# Substitutions in an antibody Fv directed at the peptidase S59 domain of Nup98-Nup96

The target was the peptidase S59 domain of the nuclear pore complex protein Nup98-Nup96 from Dictyostelium discoideum. Its site comprised a lysine-rich helix, neighbouring strands bearing hydrophobic side chains, and the surrounding loops.

Target sequence: RDGYQCVPSIKELSKKTDKELSSVQGFTISRDGCGSIYFPGSTNLVALDLDDIVDIEPREVSVYKDEETKPEIGYGLNRDAVVTLENCWPKNKNGEVVKEDGTILDKYENALKKVSAKSDCGFVSYSRSNGTWVFTVKHF

Starting antibody Fv: VH: QVQLQESGAGLVKPSETLSLTCGVAGGSFFFSAFSWIRQPPGKGLEWIGEINVRGSANYNPSLKSRVTISVDTSKSQFSLKLSSVTAADTAVYYCAREFFFLDPILMPLYWGQGTLVTVSS VL: DIQMTQSPSILSASVGDRVTITCRASQSTDDYLAWYQQKPGKAPTLVIYDADRLASGVPSRFSGTESGTEFTLTISSLQPDDFATYYCQQGYDTPLTFGQGTKLEIK

The predicted pose of the binder on its target:
């Protein structure tokens, strides 16, 4: 799909045998300007249709949108991951994006921490220099 | 547009279990949570509890010993069970959805229509 | 638990009046506060979120303000459709809690 990238690249993955695809190290999928999902360690990618499974949107992420296709926890991409979402900025009352360090960003970062905890995610960081929000998930 | 609809028995006998289901239309968001709130006739609102899409729940301490909330994502439903009911549990029961608004920072509630459950012998 | 104290309990007013409803939190809510309107036999509907932001489709005569732990809902010129019960709700910490409600009645 347009704007999506993988590490290892799709071209590199297409050259792998099923045995090699069953244990891909450090698999990462990203979408330009939106964010990325990093799967630490070994990931089994055999027979996975990444375009059907993964959606990365502005300030949003979805893995296994169709619950009927979602595997058990620990299988496929339904596992622990590190999610990075880019360009996460609050807006003021006039609908203008606020990037200036101050009380609005203080409140925003605290809100990201609260929503992470409420969603069973682990808050890692929020960068006020570029609006990057990083959190961990135990599964999707 | 997200839509919510409560269903279940409108009459429950004392000491039995109140059981309701909420159907969710309009999809699921990664950061969404789903709540049950009740309102006794002519009285105010009481939050019963919430559940996220991963199955983790939080309950009002005043009800925690009697309440279970669960989610069935394959059916786009979440449910409420309230055990050992009395006449004090007679109320309109609402399901509601919390949204995280990244642009403004709040999780306001969006409510279903509500369903009256009467506890009577 | 965060207690929400709402006043007045009943407010009588006429079409065209400016009215103010107050809600006080027992501790900081970091502006995680919503106002809901409820008409008889209906579910509550969102009016104000984030203490001062107007919900979609809500008329501009509604506004919210905050000062520390005190929050207000103001209707600048009452219309017939505005007679209802209003609740504040804090969303900062669980259990989520509501004010006791303000019934806005026609004078």
């Amino acid at each position: 799909r347009d704007g999506y990238q993988c590490v290892p690249s799709i071209k590199e993955l297409s050259k792998k045998t099923d045995k090699e695809l069953s244990s891909v190290q450090g698999f990462t999928i990203s979408r330009d300007g939106c964010g990325s999902i990093y799967f630490p360690g070994s990931t089994n990618l055999v027979a996975l249709d990444l375009d059907d499974i993964v959606d990365i949107e502005p300030r949003e992420v979805s893995v296994y949108k169709d619950e009927e296709t979602k595997p058990e926890i620990g299988y496929g991409l339904n596992r622990d991951a590190v999610v990075t979402l880019e360009n996460c900025w609050p807006k003021n009352k006039n609908g203008e994006v606020v990037k200036e360090d101050g009380t609005i960003l203080d409140k925003y970062e605290n809100a990201l921490k609260k929503v992470s905890a409420k969603s069973d995610c682990g808050f890692v960081s929020y960068s006020r220099s570029n609006g990057t929000w990083v959190f961990t998930v135990k599964h999707f | 547009q997200v839509q919510l609809q409560e269903s279940g028995a409108g009459l429950v006998k004392p000491s039995e279990t109140l059981s309701l289901t909420c159907g969710v239309a309009g999809g699921s968001f990664f950061f969404s949570a789903f709540s049950w709130i009740r309102q006794p006739p002519g009285k105010g609102l009481e939050w019963i509890g919430e559940i996220n899409v991963r199955g983790s729940a939080n309950y009002n301490p005043s009800l925690k010993s009697r309440v279970t909330i669960s989610v069935d994502t394959s059916k786009s439903q979440f449910s409420l069970k309230l055990s050992s009911v009395t006449a004090a549990d007679t109320a309109v029961y609402y399901c509601a959805r919390e949204f995280f608004f990244l642009d403004p920072i709040l999780m306001p509630l969006y409510w279903g229509q509500g369903t009256l459950v009467t506890v009577s012998s | 638990d965060i207690q929400m104290t709402q006043s007045p309990s009943i407010l009588s007013a006429s079409v065209g009046d400016r009215v103010t409803i107050t809600c006080r939190a027992s501790q900081s809510t970091d502006d995680y506060l919503a106002w809901y309107q409820q008409k008889p036999g209906k579910a509550p509907t969102l009016v104000i979120y984030d203490a001062d932001r107007l919900a979609s489709g809500v008329p501009s005569r509604f506004s919210g303000t905050e000062s520390g732990t005190e929050f207000t809902l103001t209707i600048s010129s009452l219309q017939p459709d505005d007679f209802a019960t209003y609740y504040c709700q804090q969303g900062y910490d669980t259990p989520l809690t509501f004010g006791q409600g303000t019934k806005l009645e026609i004078k």

All structures and binding effects were computed rather than measured, and may be mistaken. Binder residues are marked HC (heavy chain) or LC (light chain) and numbered sequentially along each chain; unmarked residues belong to the target. Each mutant was made from, and compared with, the best design so far, termed the template.

In the starting model, HC F30 and HC F31 of CDR-H1 lay against a hydrophobic surface that included V61, V115, W133 and F135. HC E50 and HC E98 formed salt bridges with K118, while LC D31 and LC D50 paired with K107.

## 1. HC A33I, HC L102D and LC Y32F

The mutant carrying HC A33I, HC L102D and LC Y32F was classified as affinity-neutral in the prediction. In CDR-H3, HC L102 had rested against R59, whereas the aspartate formed salt bridges with R59 and K91. HC I33 in CDR-H1 reached K118 more fully than alanine had, and LC F32 in CDR-L1 exchanged contact with K107 for N110. However, the pose shifted, separating HC D103 from K91 and HC F100 from V115, so gains and losses may have cancelled. The starting design remained the template.

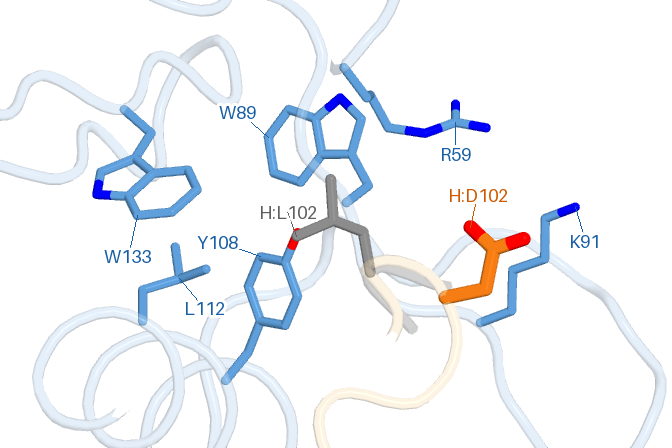
HC L102D beside R59, W89 and K91, with the old side chain in gray, the new one in orange and target residues in blue. Throughout, dashed lines are the polar contacts of just the one model drawn; the text goes by what most predictions agree on, which may be fewer bonds.

## 2. HC L102D, LC Y32F, LC R53Y and LC Y92D

According to the structural model, HC L102D, LC Y32F, LC R53Y and LC Y92D together increased binding to the target. LC D92 in CDR-L3 kept the tyrosine's backbone hydrogen bond to K114 and added a salt bridge, while LC F32 stayed against A111 and K114. This arrangement plausibly suited lysine, which has a charged tip on a hydrocarbon stem. LC Y53 in CDR-L2 lay along N92 and K93, and HC D102 only grazed R59 and K91. No substitution could be credited alone, and all four entered the template.

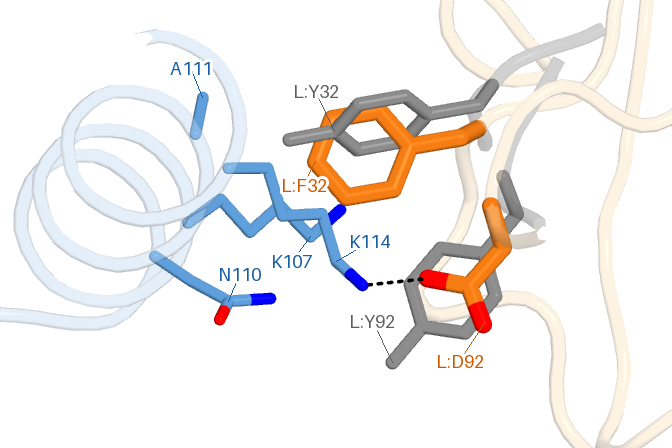
LC Y32F and LC Y92D with K107, N110, A111 and K114.

## 3. HC D103T and LC G91Y

The variant with HC D103T and LC G91Y was predicted to be slightly affinity-enhancing and became the template. HC D103 had been only marginally in contact with R59 and K91, and neither the new threonine nor either residue at LC 91 engaged the target steadily. HC E50 settled against K118, but the contacts did not clearly explain the gain.

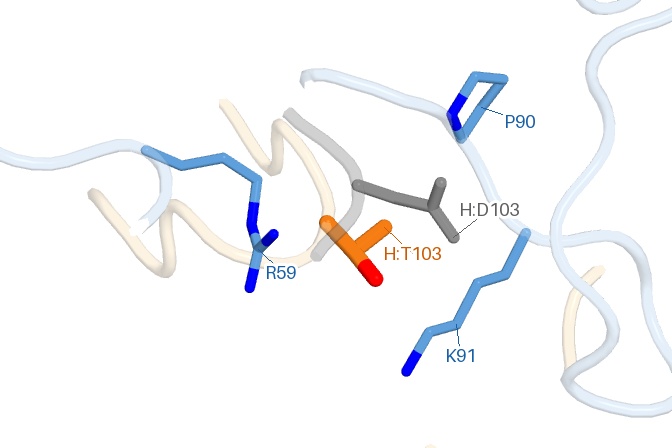
HC D103T with R59, P90 and K91.

## 4. HC A33V and HC F99N

Introducing HC A33V and HC F99N produced no appreciable shift in predicted binding. Valine leaned on K118 as alanine did in the template, and HC 99 in CDR-H3 made no stable target contact as either phenylalanine or asparagine. The substitutions apparently left the main interactions intact, and neither was retained.

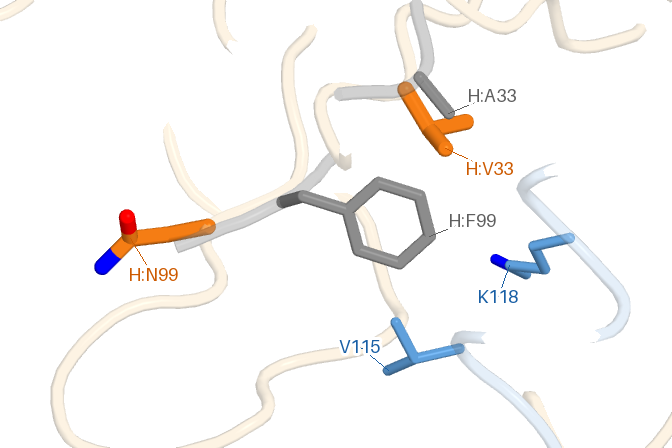
HC A33V and HC F99N with V115 and K118.

## 5. HC F31I and LC F32D

For HC F31I with LC F32D, the computed classification was strongly affinity-reducing. Isoleucine still met V115, W133 and F135 and added S119, but lost the ring's reach to E60 and L85. LC D32 formed a salt bridge with K114 at the expense of nonpolar contact with A111 and K114. Either aromatic ring may have supplied coverage that a smaller side chain could not, although their effects were not separated. The template was kept.

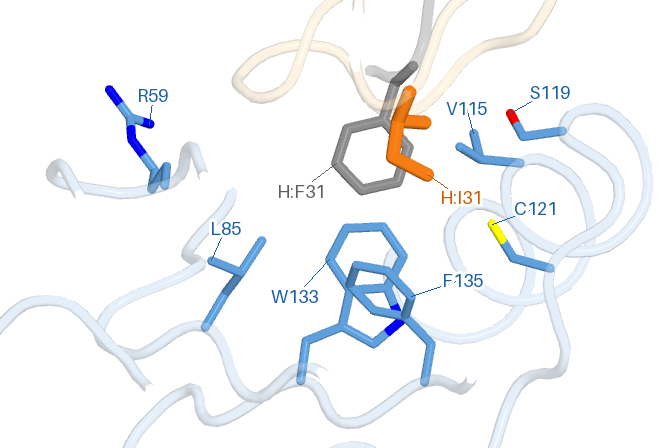
HC F31I among L85, V115, S119, W133 and F135.

## 6. LC Y53R and LC D92Y

In the model, the reversions LC Y53R and LC D92Y left binding essentially unaffected. Arginine stayed against N92 and K93 and hydrogen-bonded to the backbone of K91 and N92. LC Y92 gave up the K114 salt bridge, but lay against that lysine and hydrogen-bonded to N110. These exchanges may have balanced, which cautioned against attributing the gain of mutant 2 to the salt bridge alone. The template did not change.

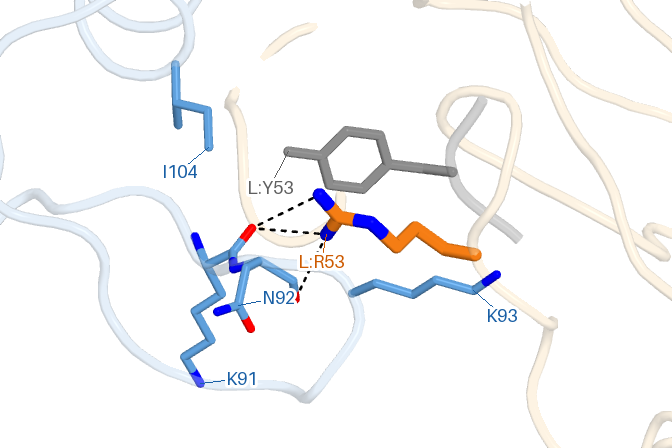
LC Y53R with K91, N92, K93 and I104.

## 7. HC F99N, HC D102S, HC L106G and LC Y53R

The combination of HC F99N, HC D102S, HC L106G and LC Y53R was predicted to be strongly affinity-lowering and was discarded. Serine lost the salt bridges that HC D102 made with R59 and K91 in the template. Glycine kept a backbone hydrogen bond to K118 but removed the leucine that had covered A111, K114 and V115. The pose shifted, and LC R53 sat near the like charge of K93. Because HC F99N and LC Y53R had each appeared in neutral mutants, the losses at HC 102 and HC 106 were the likelier causes.

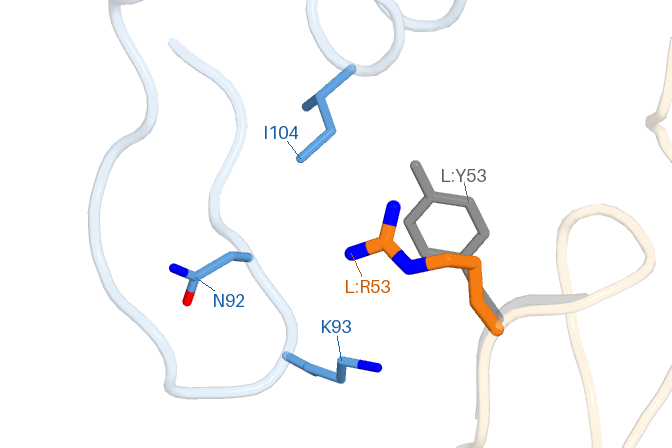
LC Y53R with N92, K93 and I104, the old binder superimposed on the new pose.

## 8. HC F30H, HC F99Q, LC D31W and LC F32Q

Introducing HC F30H, HC F99Q, LC D31W and LC F32Q brought a decline in predicted binding. HC F30 had nestled among V61, C121, F135, V137 and F140, whereas the more polar histidine turned to Y64, K65 and E67. LC W31 touched K107 without the former salt bridge, LC Q32 hydrogen-bonded to K114 but left A111, and HC Q99 merely brushed V115. The new polar contacts probably failed to repay the lost burial and charge pairing. The template stood.

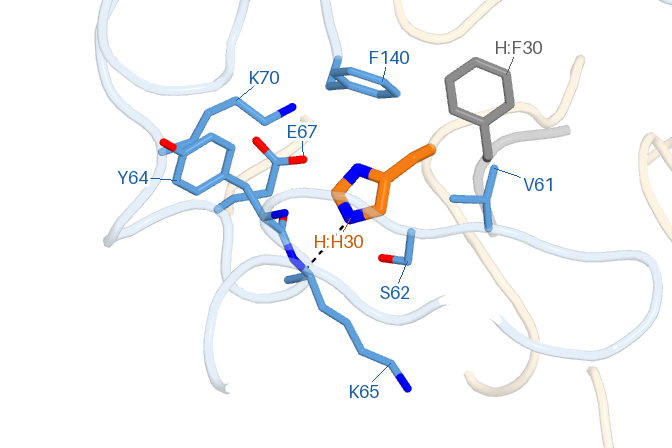
HC F30H with V61, Y64, K65, E67 and F140.

## 9. HC F101M and LC Y53W

The mutant bearing HC F101M and LC Y53W was classified by prediction as slightly affinity-reducing. Methionine lost a glancing contact between CDR-H3 and R59, while tryptophan covered N92 and K93 much as tyrosine had, gaining no new partner from its larger ring. These contacts offered no clear cause for the small decline, and neither substitution was kept.

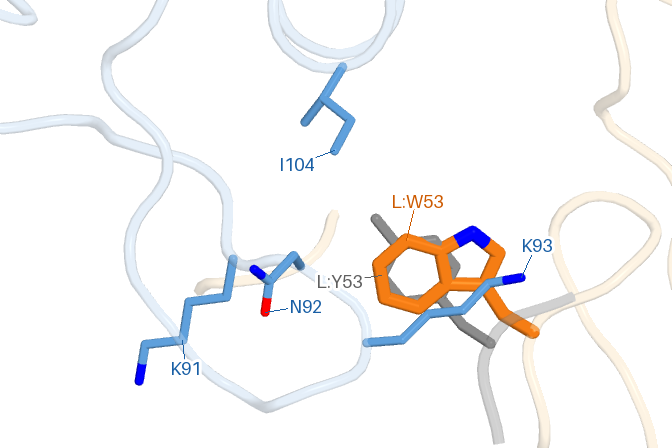
LC Y53W with K91, N92, K93 and I104.

## 10. LC D31E and LC F32E

According to the model, LC D31E and LC F32E decreased binding to the target. LC E31 preserved the salt bridge to K107 but lost the aspartate's close fit against it. LC E32 paired with K114 and no longer touched A111. As in mutant 5, an acid at LC 32 seemed a poor exchange for a ring, perhaps because a carboxylate is costly to desolvate beside a nonpolar patch. The template was retained.

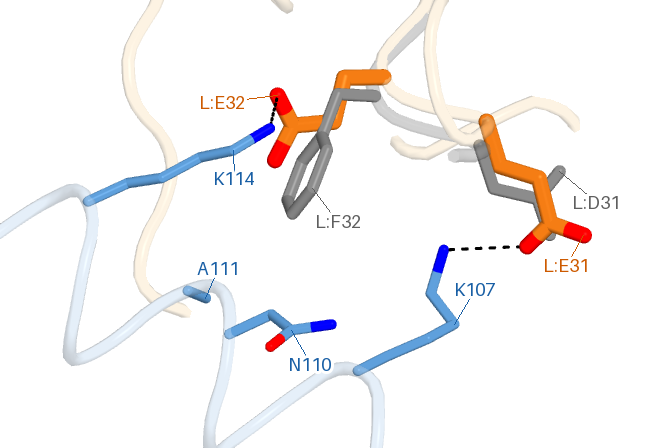
LC D31E and LC F32E with K107, N110, A111 and K114.

## 11. HC S56N, HC D102Q and LC D31E

The variant with HC S56N, HC D102Q and LC D31E was computed to be affinity-lowering and was set aside. HC N56 in CDR-H2 maintained the hydrogen bond to D120, and LC E31 again paired with K107 without lying against it. HC Q102 stayed beside R59 and K91 but, being uncharged, lost the salt bridges. Together with mutant 7, this suggested a preference for an acid at HC 102, although LC D31E was also common to two weaker predictions.

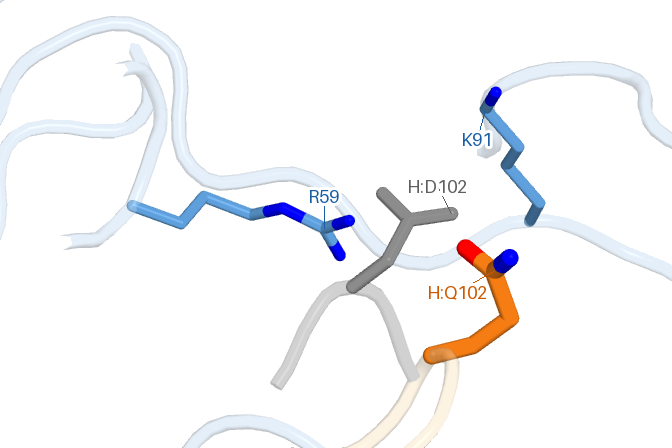
HC D102Q with R59 and K91.

## 12. HC A33I, LC D30S and LC T94N

Introducing HC A33I, LC D30S and LC T94N gave a slight improvement in predicted binding, and all three joined the template. Isoleucine preserved the alanine's contact with K118 and offered more nonpolar surface. LC S30 only skimmed K107 and N110, much as aspartate had skimmed N110, and LC 94 had no steady partner before or after. A closer fit around K118 was possible but unproven, since larger residues at HC 33 had also appeared in the neutral mutants 1 and 4.

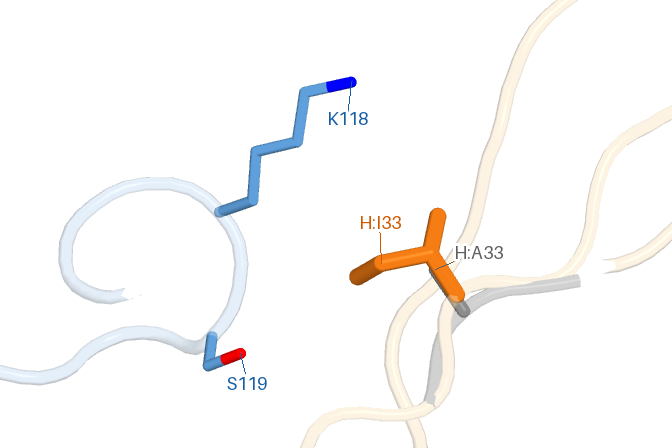
HC A33I with K118 and S119.

## 13. LC F32D and LC Y53L

For LC F32D with LC Y53L, the predicted classification was affinity-reducing. Aspartate again replaced the ring's contact with A111 and K114 by a salt bridge to the lysine. Leucine lost the tyrosine's hydrogen bond to the K91 backbone and its contact with N92 and K93, and scarcely reached K107. Removal of either ring could have contributed, and the template was unchanged.

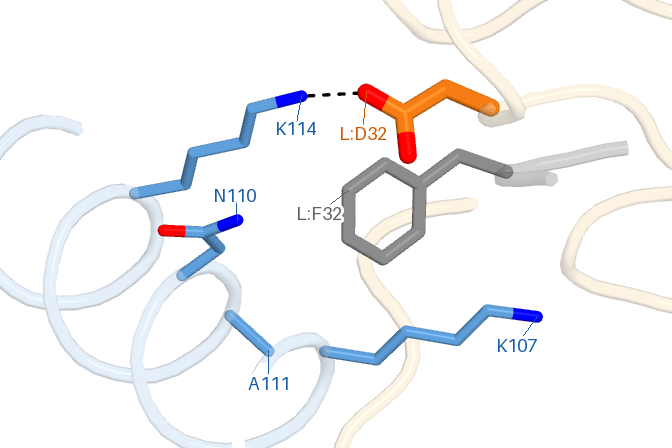
LC F32D with K107, N110, A111 and K114.

## 14. HC F29G and HC P108L

In the structural model, HC F29G and HC P108L slightly increased binding, and the mutant became the template. Glycine in CDR-H1 largely relinquished the phenylalanine's contact with E60, which HC F31 took up. HC 108 in CDR-H3 had no persistent target contact as proline or leucine, while HC R54 gained a hydrogen bond to the H139 backbone. Adding glycine and removing proline both free the backbone, so the effect may have arisen indirectly through loop adjustment.

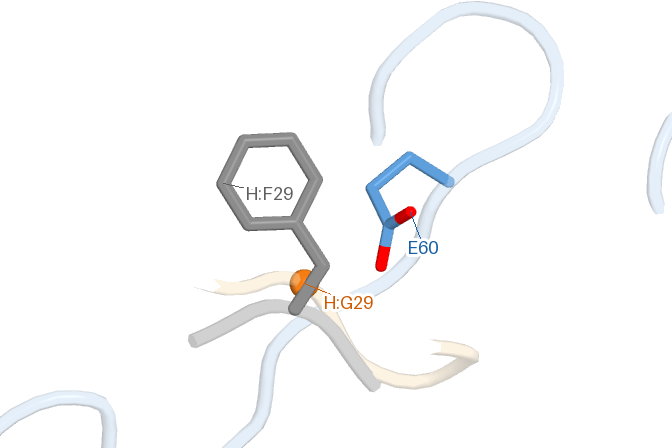
HC F29G with E60.

## 15. HC F100W, HC M107L, LC S30D and LC F32Y

The variant combining HC F100W, HC M107L, LC S30D and LC F32Y was predicted to be affinity-preserving. In CDR-H3, tryptophan extended the contact with V115 to L112 and W133, whereas leucine lost the methionine's contact with K118, possibly offsetting it. LC Y32 kept its ring against N110 and K114 and added a hydrogen bond to N110. LC 30 remained without a steady partner. None of the substitutions was adopted.

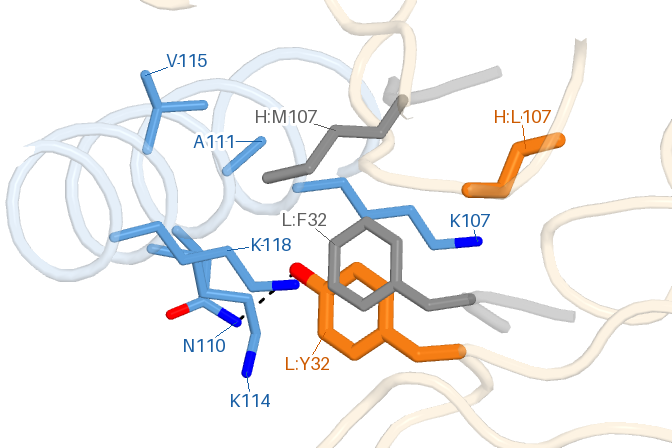
LC F32Y and HC M107L with N110, K114, V115 and K118.

## The final design and the preferences of the site

Mutant 14 was the best design overall, with a confidently modelled interface and far better predicted binding than the starting Fv. It carried HC F29G, HC A33I, HC L102D, HC D103T and HC P108L, together with LC D30S, LC Y32F, LC R53Y, LC G91Y, LC Y92D and LC T94N.

Final sequence: VH: QVQLQESGAGLVKPSETLSLTCGVAGGSGFFSIFSWIRQPPGKGLEWIGEINVRGSANYNPSLKSRVTISVDTSKSQFSLKLSSVTAADTAVYYCAREFFFDTPILMLLYWGQGTLVTVSS VL: DIQMTQSPSILSASVGDRVTITCRASQSTSDFLAWYQQKPGKAPTLVIYDADYLASGVPSRFSGTESGTEFTLTISSLQPDDFATYYCQQYDDNPLTFGQGTKLEIK

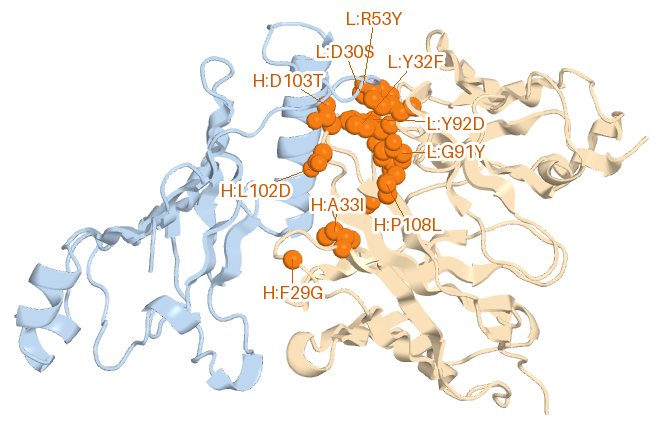
The final complex, with the target in pale blue, the binder in pale orange and side chains that differ from the start as orange spheres.

Because substitutions were always made in groups, the preferences of individual positions remained inferences. The predictions favored phenylalanines at HC 30 and HC 31 over the hydrophobic surface around V61, L85, W133 and F135. They also favored phenylalanine or tyrosine at LC 32 against K114. Tyrosine suited LC 53 beside K93, although arginine was tolerated in one setting.

Acids were favored at particular positions, notably HC 102 between R59 and K91. HC E50 and HC E98, which were never varied, paired with K118 while HC I33 and HC M107 flanked it. LC D52 paired with K93 and LC D92 with K114, though tyrosine also appeared acceptable at LC 92.

The predictions disfavored mutants that replaced the phenylalanines at HC 30 or HC 31, neutralised HC D102, reduced HC L106 to glycine or replaced LC D31. Most consistently, they disfavored those that traded the ring at LC 32 for an acid, despite the resulting salt bridge. On this lysine-rich site, predicted binding was best when charge pairing accompanied aromatic and nonpolar contact without displacing it.